How does a small helical protein hold a surface on which greasy side chains lie among amides and charges? Covering the nonpolar groups releases water, but any polar group buried alongside them needs a new partner. That is the problem posed by our target, a RanBP2-type domain-containing protein from Marinagarivorans, whose site spans helices, loops and a little strand.

The target sequence is: MKLVYSHQNAILVENAKSLLLSEGIDVQLRNEHLAAGAGDLAPMDCWLELWVVNEKDFERADGLIQALTSEEKLEDWVCPNCREKNYPSFKLCWNCQHKVA

The starting design, a 70-residue minibinder with three helices, is: SAALRFRYAIRINRIMEQYERNGGRNYSVLRLALRELVRDLSKRVIAILARLWARESRDVAAVLRELANQ

The two are predicted to dock like this:
């Protein structure tokens, strides 16, 4: 087995699993440390790991993951009004609502 | 589709991280960002996202529930 995706937000890992299964790629979750599905009220994130069972599928699985996460590789922008950093997907400054183009 | 849900999970997570990094102080901006993000989704899909996010962020889930009911 080979690790293909991990994130501290379990929602992302679970949705990555659904994606790979829908593409016919066998996967397993590891490090399932959520005792009651976040019912213990701890703010600690449990890092779920998504593993490709058949290592020959790894490159295809990695390519699918990278294609859909590529937006995260775009550069942050700095608001000219308040100097706060914003993720590329924001069309307004999150802090002062200044529009950029 | 599974690809659509994964893409939106990634984008919602980025909005949530920004909101929480700044202490959860600007709910109106959270609402505007999420409204723009899910603008083209059906209310049924938005409701599904709201239930998914309830275990991760109360504020994100609340906004998504609002958007699903408008």
């Amino acid at each position: 087995m080979k690790l293909v995706y991990s994130h501290q937000n379990a929602i992302l890992v679970e949705n990555a699993k659904s994606l790979l299964l829908s593409e016919g790629i066998d996967v397993q979750l590891r490090n399932e440390h959520l005792a009651a599905g976040a019912g213990d009220l701890a703010p600690m994130d449990c890092w779920l790991e998504l593993w490709v069972v058949n290592e020959k599928d790894f490159e295809r699985a990695d390519g699918l993951i990278q294609a859909l996460t590529s937006e995260e590789k775009l550069e942050d922008w700095v608001c000219p009004n308040c100097r706060e950093k914003n993720y590329p997907s924001f069309k307004l400054c999150w802090n002062c609502q200044h529009k950029v183009a | 589709s599974a690809a659509l849900r994964f893409r939106y999970a990634i984008r919602i997570n980025r909005i949530m991280e920004q909101y929480e990094r700044n202490g959860g102080r600007n709910y109106s901006v959270l609402r505007l960002a999420l409204r723009e993000l899910v603008r083209d989704l059906s209310k049924r899909v938005i409701a599904i996202l709201a239930r998914l996010w309830a275990r991760e962020s109360r504020d994100v889930a609340a906004v998504l529930r609002e958007l699903a009911n408008q």

Every structure and binding effect described here is computed rather than measured. Each trial makes substitutions in the binder and is compared with the best design so far, which we call the parent sequence.

Should we prioritize L52→M when choosing which binders to make? Yes, predicted binding rises. Leucine and methionine at this helix 3 position both rest against target I11, while elsewhere binder R11 loses its salt bridge to target E71. The flexible, unbranched methionine may fit more comfortably, though the contacts do not explain the gain. M52 enters the parent sequence.

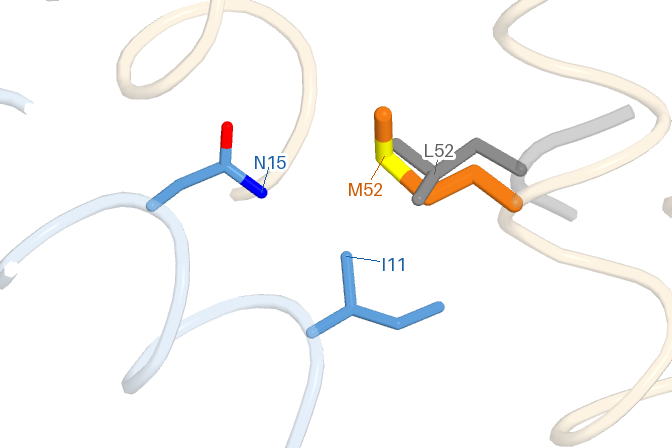
L52→M is shown beside target I11 and N15, with the old side chain gray, the new one orange and target residues blue. Each close-up shows one of several predicted models, with close polar atoms joined by dashes; the description keeps to bonds found in a majority of the models.

Does the A2→I + A3→L variant lose affinity for the target? Yes, it is predicted to. At the start of helix 1, I2 adds target L19 to the alanine's contact with S18, and L3 settles onto target L19 and L68, which A3 only grazes. However, binder F6, A9 and R11 lose contact with target T69, N15 and E72, respectively. The added bulk may shift the helix, but we cannot blame either substitution alone. Neither is kept.

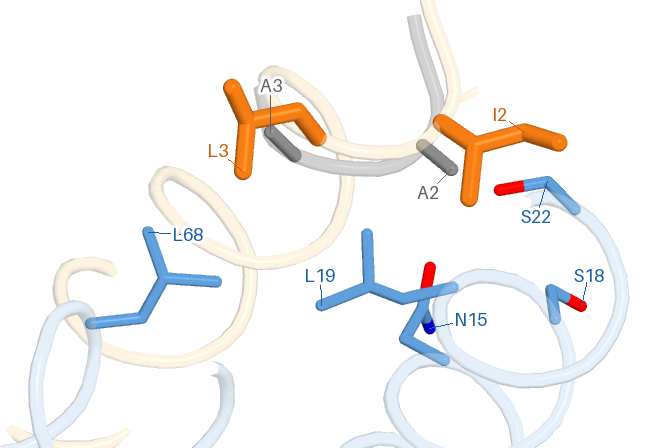
A2→I + A3→L is shown with target N15, S18, L19, S22 and L68.

True or false: with A3→D + N13→Y, the binder is expected to bind less well than the parent sequence? True, modelled binding falls. In the parent's helix 1, A3 lies near target L19 and L68, while N13 hydrogen-bonds to target N9 and touches L12. The variant cannot be placed reliably on the target, so its contacts are unknown. A charge beside two leucines could be costly, but that is conjecture, and both substitutions are dropped.

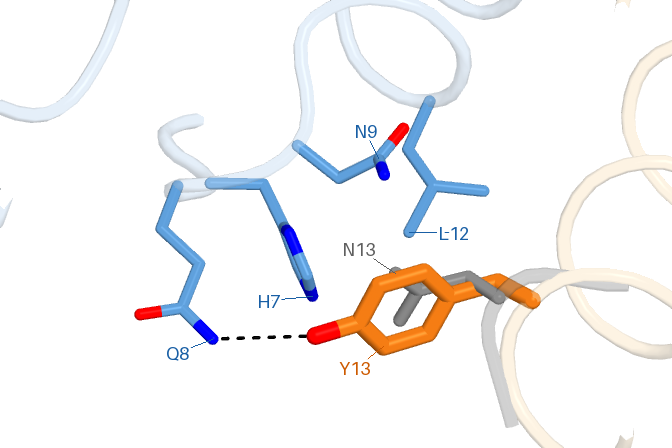
N13→Y is shown with target H7, Q8, N9 and L12.

Plainly, does I10→L + Y27→P help or harm? It helps predicted binding. In helix 1, L10 keeps the isoleucine's contacts with target L12, T69 and E72 and adds L68, while binder F6 gains target L12. Position 27, at the start of helix 2, has no lasting target contact either way. Leucine's shape may fit better, or proline may favor the helix's first turn; we cannot separate the two. Both are carried forward.

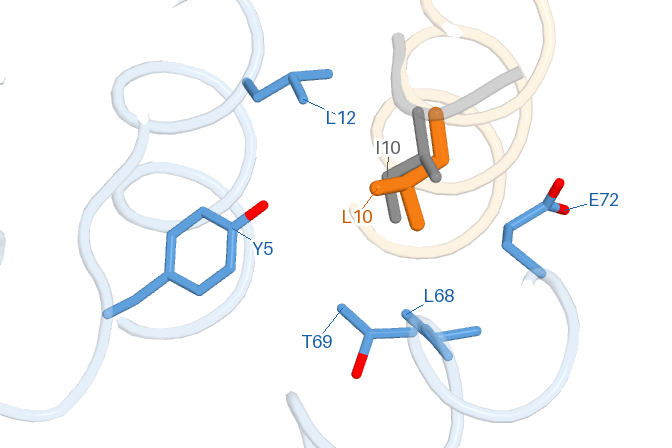
I10→L is shown among target Y5, L12, L68, T69 and E72.

Will L32→E let the binder engage the target more strongly? Yes, according to the prediction. This helix 2 residue is peripheral, with leucine skimming target L92 and glutamate skimming S89. Nearby, binder N26 gains contact with target Q97, and binder V29 with target L92. Perhaps a charged group suits this edge and lets its neighbors settle closer. E32 joins the parent sequence.

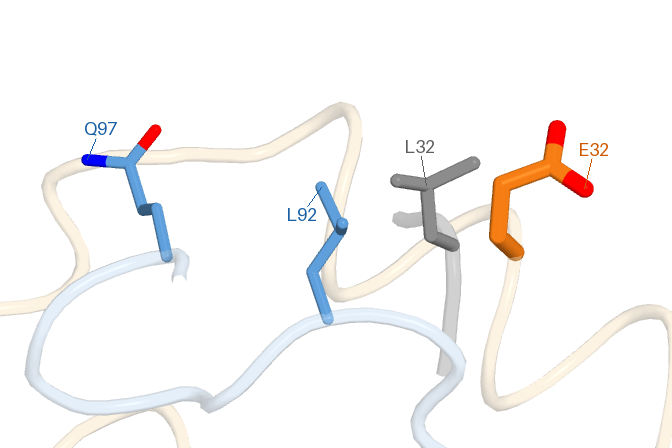
L32→E is shown near target L92 and Q97.

Is R5→Y + N22→Q worth prioritizing? There is no particular reason, as computed binding is about unchanged. In helix 1, R5 brushes target N15 and S18, and Y5 brushes only N15. Q22 retains the asparagine's contact with target W94 and adds Y87. Binder R11 gains a salt bridge to target E71, but binder F6 and N26 let go of target L12 and Q97, respectively. Gains and losses may cancel, and the parent sequence stays.

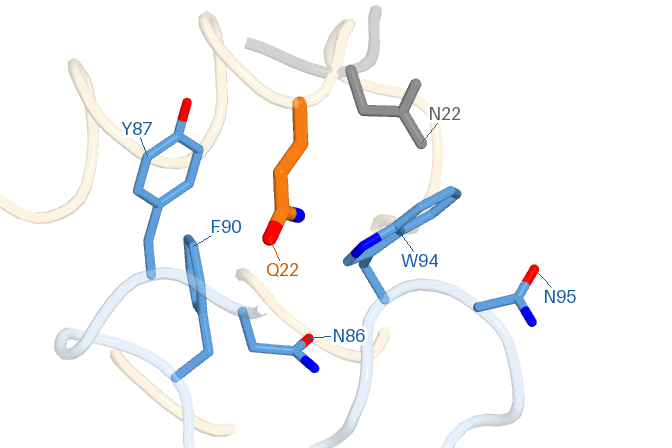
N22→Q is shown with target N86, Y87, F90, W94 and N95.

Does the R11→F variant lose affinity? Yes, and the predicted loss is large. This helix 1 arginine lies against target E72 and Y87 and forms a salt bridge with E72. Phenylalanine keeps only the packing against E72. Setting a nonpolar ring beside a carboxylate while removing its positive partner probably accounts for the damage, and R11 is retained.

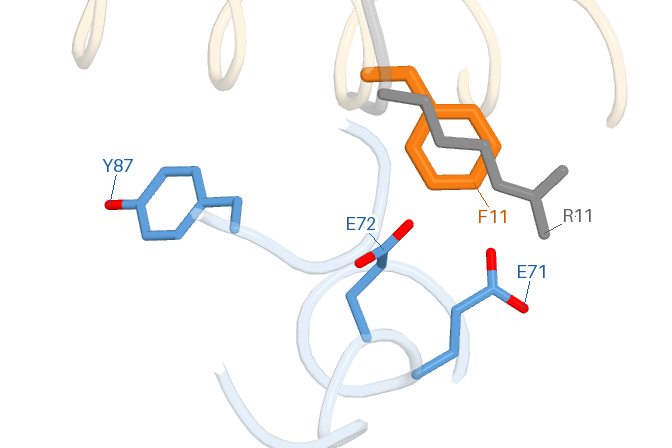
R11→F is shown with target E71, E72 and Y87.

True or false: with I15→V + E56→F, predicted binding falls short of the parent sequence? True, by a wide margin. In helix 1, the shorter V15 keeps target F90 but loses Y87. In helix 3, F56 meets target N9 and I11 as the glutamate does, but neighboring binder R55 loses its salt bridge to target E14. New contacts elsewhere with target E71 and Q97 apparently fail to compensate. Either substitution could be responsible, and neither is kept.

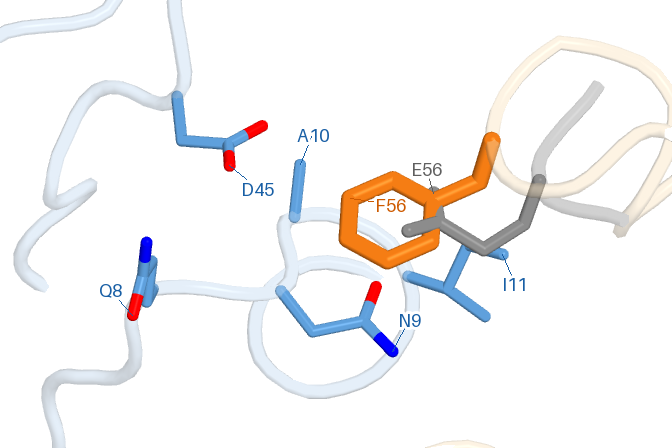
E56→F is shown with target Q8, N9, A10, I11 and D45.

Does E56→A help or harm modelled binding? Neither, really. Glutamate lies against target N9 and I11, whereas alanine scarcely reaches I11, and binder F6 also loses target L12. This suggests that the glutamate's contacts contribute little overall, perhaps because removing water from a charge offsets their benefit. The parent sequence keeps E56.

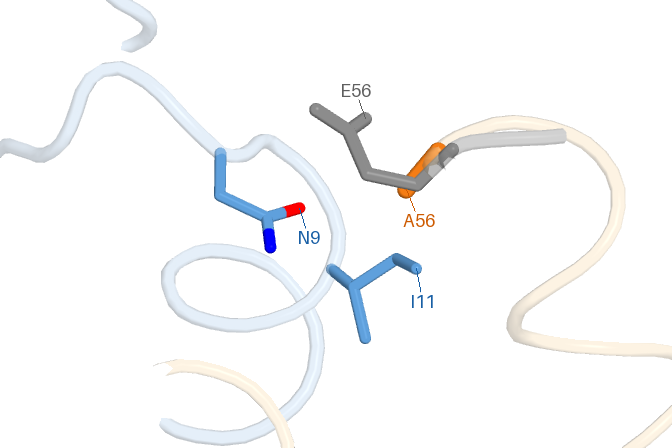
E56→A is shown beside target N9 and I11.

Will M52→E make the binder engage the target more strongly? No, it is expected to bind about as strongly. Methionine's packing against target I11 gives way to glancing contacts with I11 and N15. Binder R55 now leans on target I11, which may make up the difference. M52 remains.

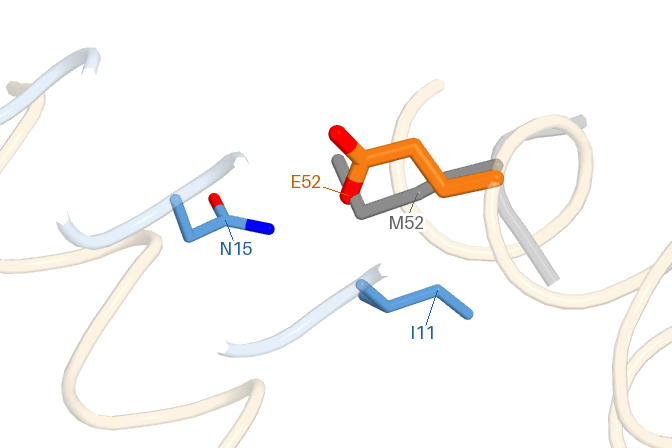
M52→E is shown beside target I11 and N15.

Should R5→Y by itself move up our list? Yes, predicted binding improves. Tyrosine only brushes target N15, where arginine brushes N15 and S18, so direct contacts explain little, although binder M52 now reaches target N15. Notice that the same substitution, on the same parent sequence, brings no gain when paired with N22→Q, which suggests that glutamine cancels its benefit. Y5 is carried forward.

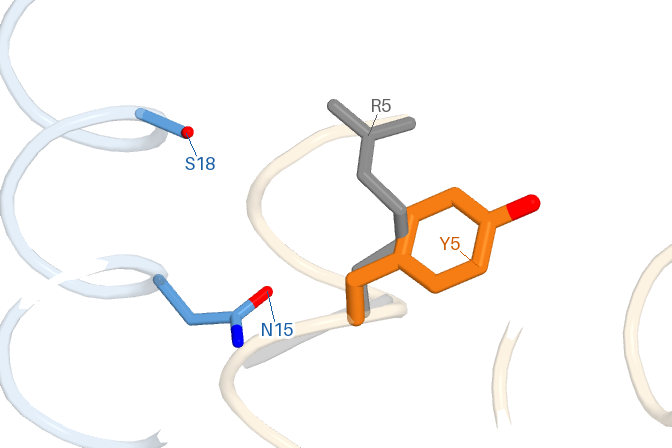
R5→Y is shown near target N15 and S18.

Does the R21→L variant give up affinity? Yes, computed affinity drops. Late in helix 1, arginine forms a salt bridge with target E84 and lies against W94, whereas leucine merely grazes target Y87. Binder R14 also loses its salt bridge to target D76, and binder R11 and I15 lose target Y87. Despite some new contacts elsewhere, the long, charged side chain seems to help anchor this end of the helix. R21 stays.

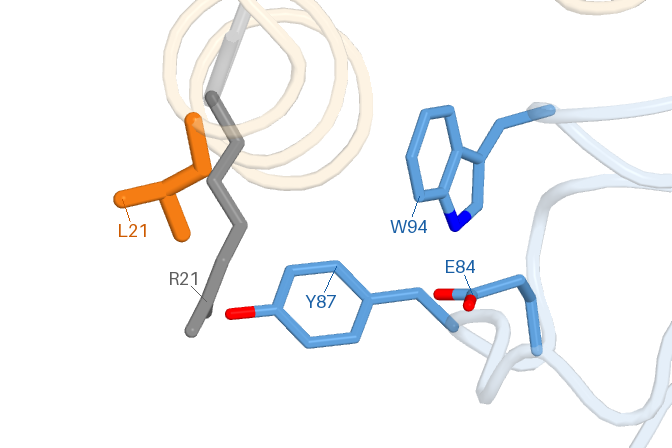
R21→L is shown with target E84, Y87 and W94.

True or false: Q18→F + A33→I leaves predicted binding weaker than that of the parent sequence? True. In helix 1, Q18 hydrogen-bonds to target D76 and the backbone of Y87. Phenylalanine keeps contact with target Y87, F90 and W94 but cannot make those bonds. In helix 2, I33 adds target L92 and W94 to alanine's contact with F90, while a backbone hydrogen bond to target S89 disappears. Binder R14 loses its salt bridge to target D76 too. The polar losses may outweigh the added packing, and the pair is dropped.

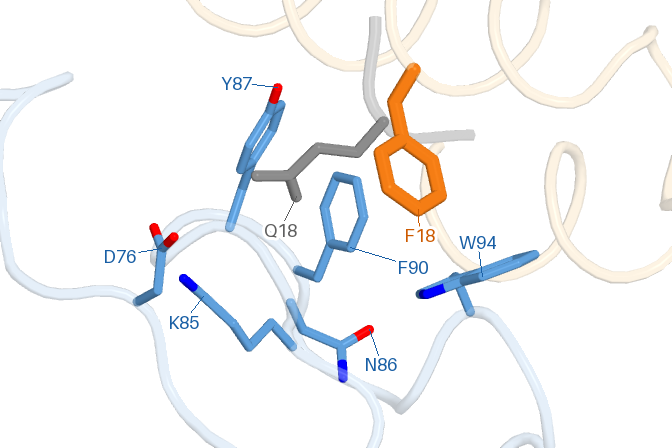
Q18→F is shown with target D76, K85, N86, Y87, F90 and W94.

Does N13→W + A33→L help or harm? It helps, in the prediction. W13 gives up asparagine's hydrogen bond to target N9 but spreads its ring across target H7, Q8, N9 and L12. L33 loses alanine's backbone bond to target S89 and extends from target F90 onto L92 and W94. Binder S28 also gains a hydrogen bond to target Q97, though binder R7 loses a salt bridge to target E71. Broader burial plausibly explains the gain, with the credit undivided. Both enter the parent sequence.

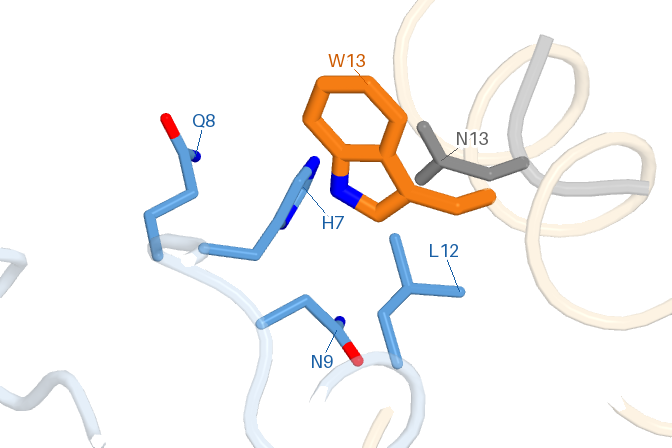
N13→W is shown with target H7, Q8, N9 and L12.

Will F6→I let the binder hold the target more strongly? No, less strongly, as modelled. From helix 1, phenylalanine reaches target Y5, N15, A16, L19, I65, L68 and T69. Isoleucine loses target Y5, I65 and T69, and binder W13 slips off target L12. The shorter, branched side chain probably leaves this pocket partly empty. F6 is retained.

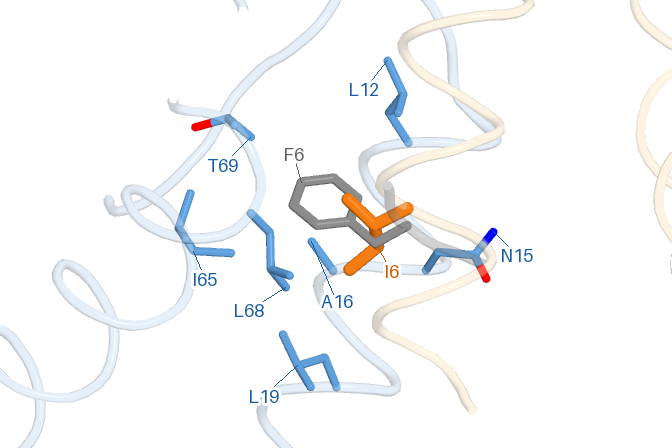
F6→I is shown among target L12, N15, A16, L19, I65, L68 and T69.

Should we give L33→I priority? No, deprioritize it, because predicted binding falls. Both isomers touch target F90, L92 and W94, so their partners do not explain the difference. Isoleucine branches closer to the backbone and may sit less easily in helix 2, which would fit the loss of binder S28's hydrogen bond to target Q97. L33 stays.

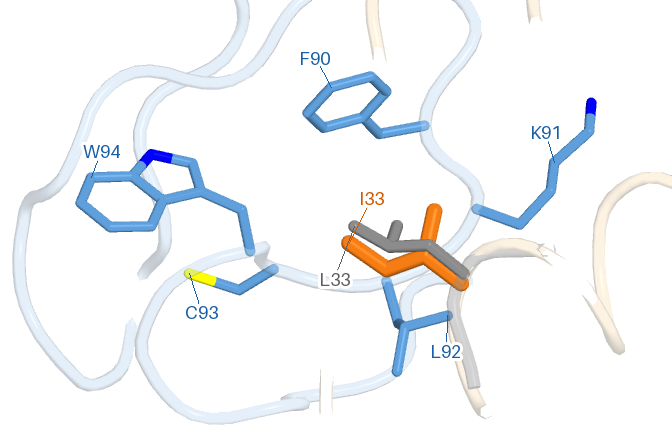
L33→I is shown with target F90, K91, L92, C93 and W94.

Does the L33→V + M52→W variant lose affinity for the target? Yes, predicted affinity falls sharply. Valine keeps target F90 but cannot match leucine's reach to L92 and W94. Tryptophan, for all its size, only skims target I11 and N15, where methionine packs. Binder A3, L10 and R11 lose contacts as well, although binder R7 and Q18 gain polar ones. Poor fit at either substituted position could be the cause, and neither change is kept.

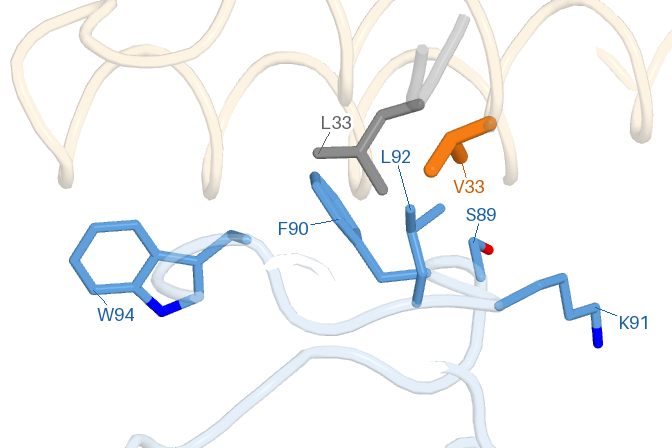
L33→V is shown with target S89, F90, K91, L92 and W94.

The best design overall carries R5→Y + I10→L + N13→W + Y27→P + L32→E + A33→L + L52→M. It is predicted to bind far better than the starting design, and its interface is modelled with confidence.

Its sequence is: SAALYFRYALRIWRIMEQYERNGGRNPSVLRELLRELVRDLSKRVIAILARMWARESRDVAAVLRELANQ

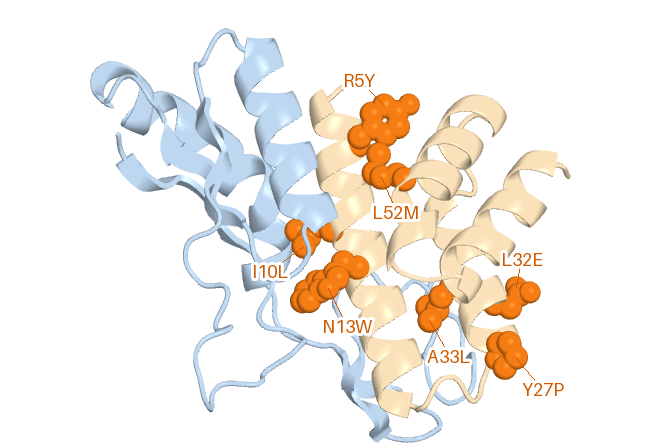
The final complex is shown with the target pale blue, the binder pale orange and the side chains that differ from the start as orange spheres.

So what does this target want from a binder? Along helix 1, the predictions favor phenylalanine at position 6, filling the pocket around target L19, I65 and L68. They also favor leucine at 10 and tryptophan at 13 beside target L12, though each arrives with another substitution. The target's F90, L92 and W94 patch is best served, among the residues tried, by leucine at binder position 33, with binder I15, Q18, N22 and V29 around it. On helix 3, M52 and W53 cover target I11 while binder R55 pairs with target E14. Binder Y5 and E32 help despite little direct contact when introduced, and the separate value of binder P27 is unknown.

The predictions also favor keeping arginine at binder positions 11 and 21, probably to complement the target's acidic residues, although R21 makes no steady contact in the final model. They argue against nonpolar replacements for those arginines, against isoleucine at 6 or 33, and, less certainly because the changes come in pairs, against extra bulk at 2 and 3, valine at 15 or 33, and aromatic rings at 18, 52 or 56. Nonpolar bulk appears to pay where its shape fits and the important polar partnerships survive.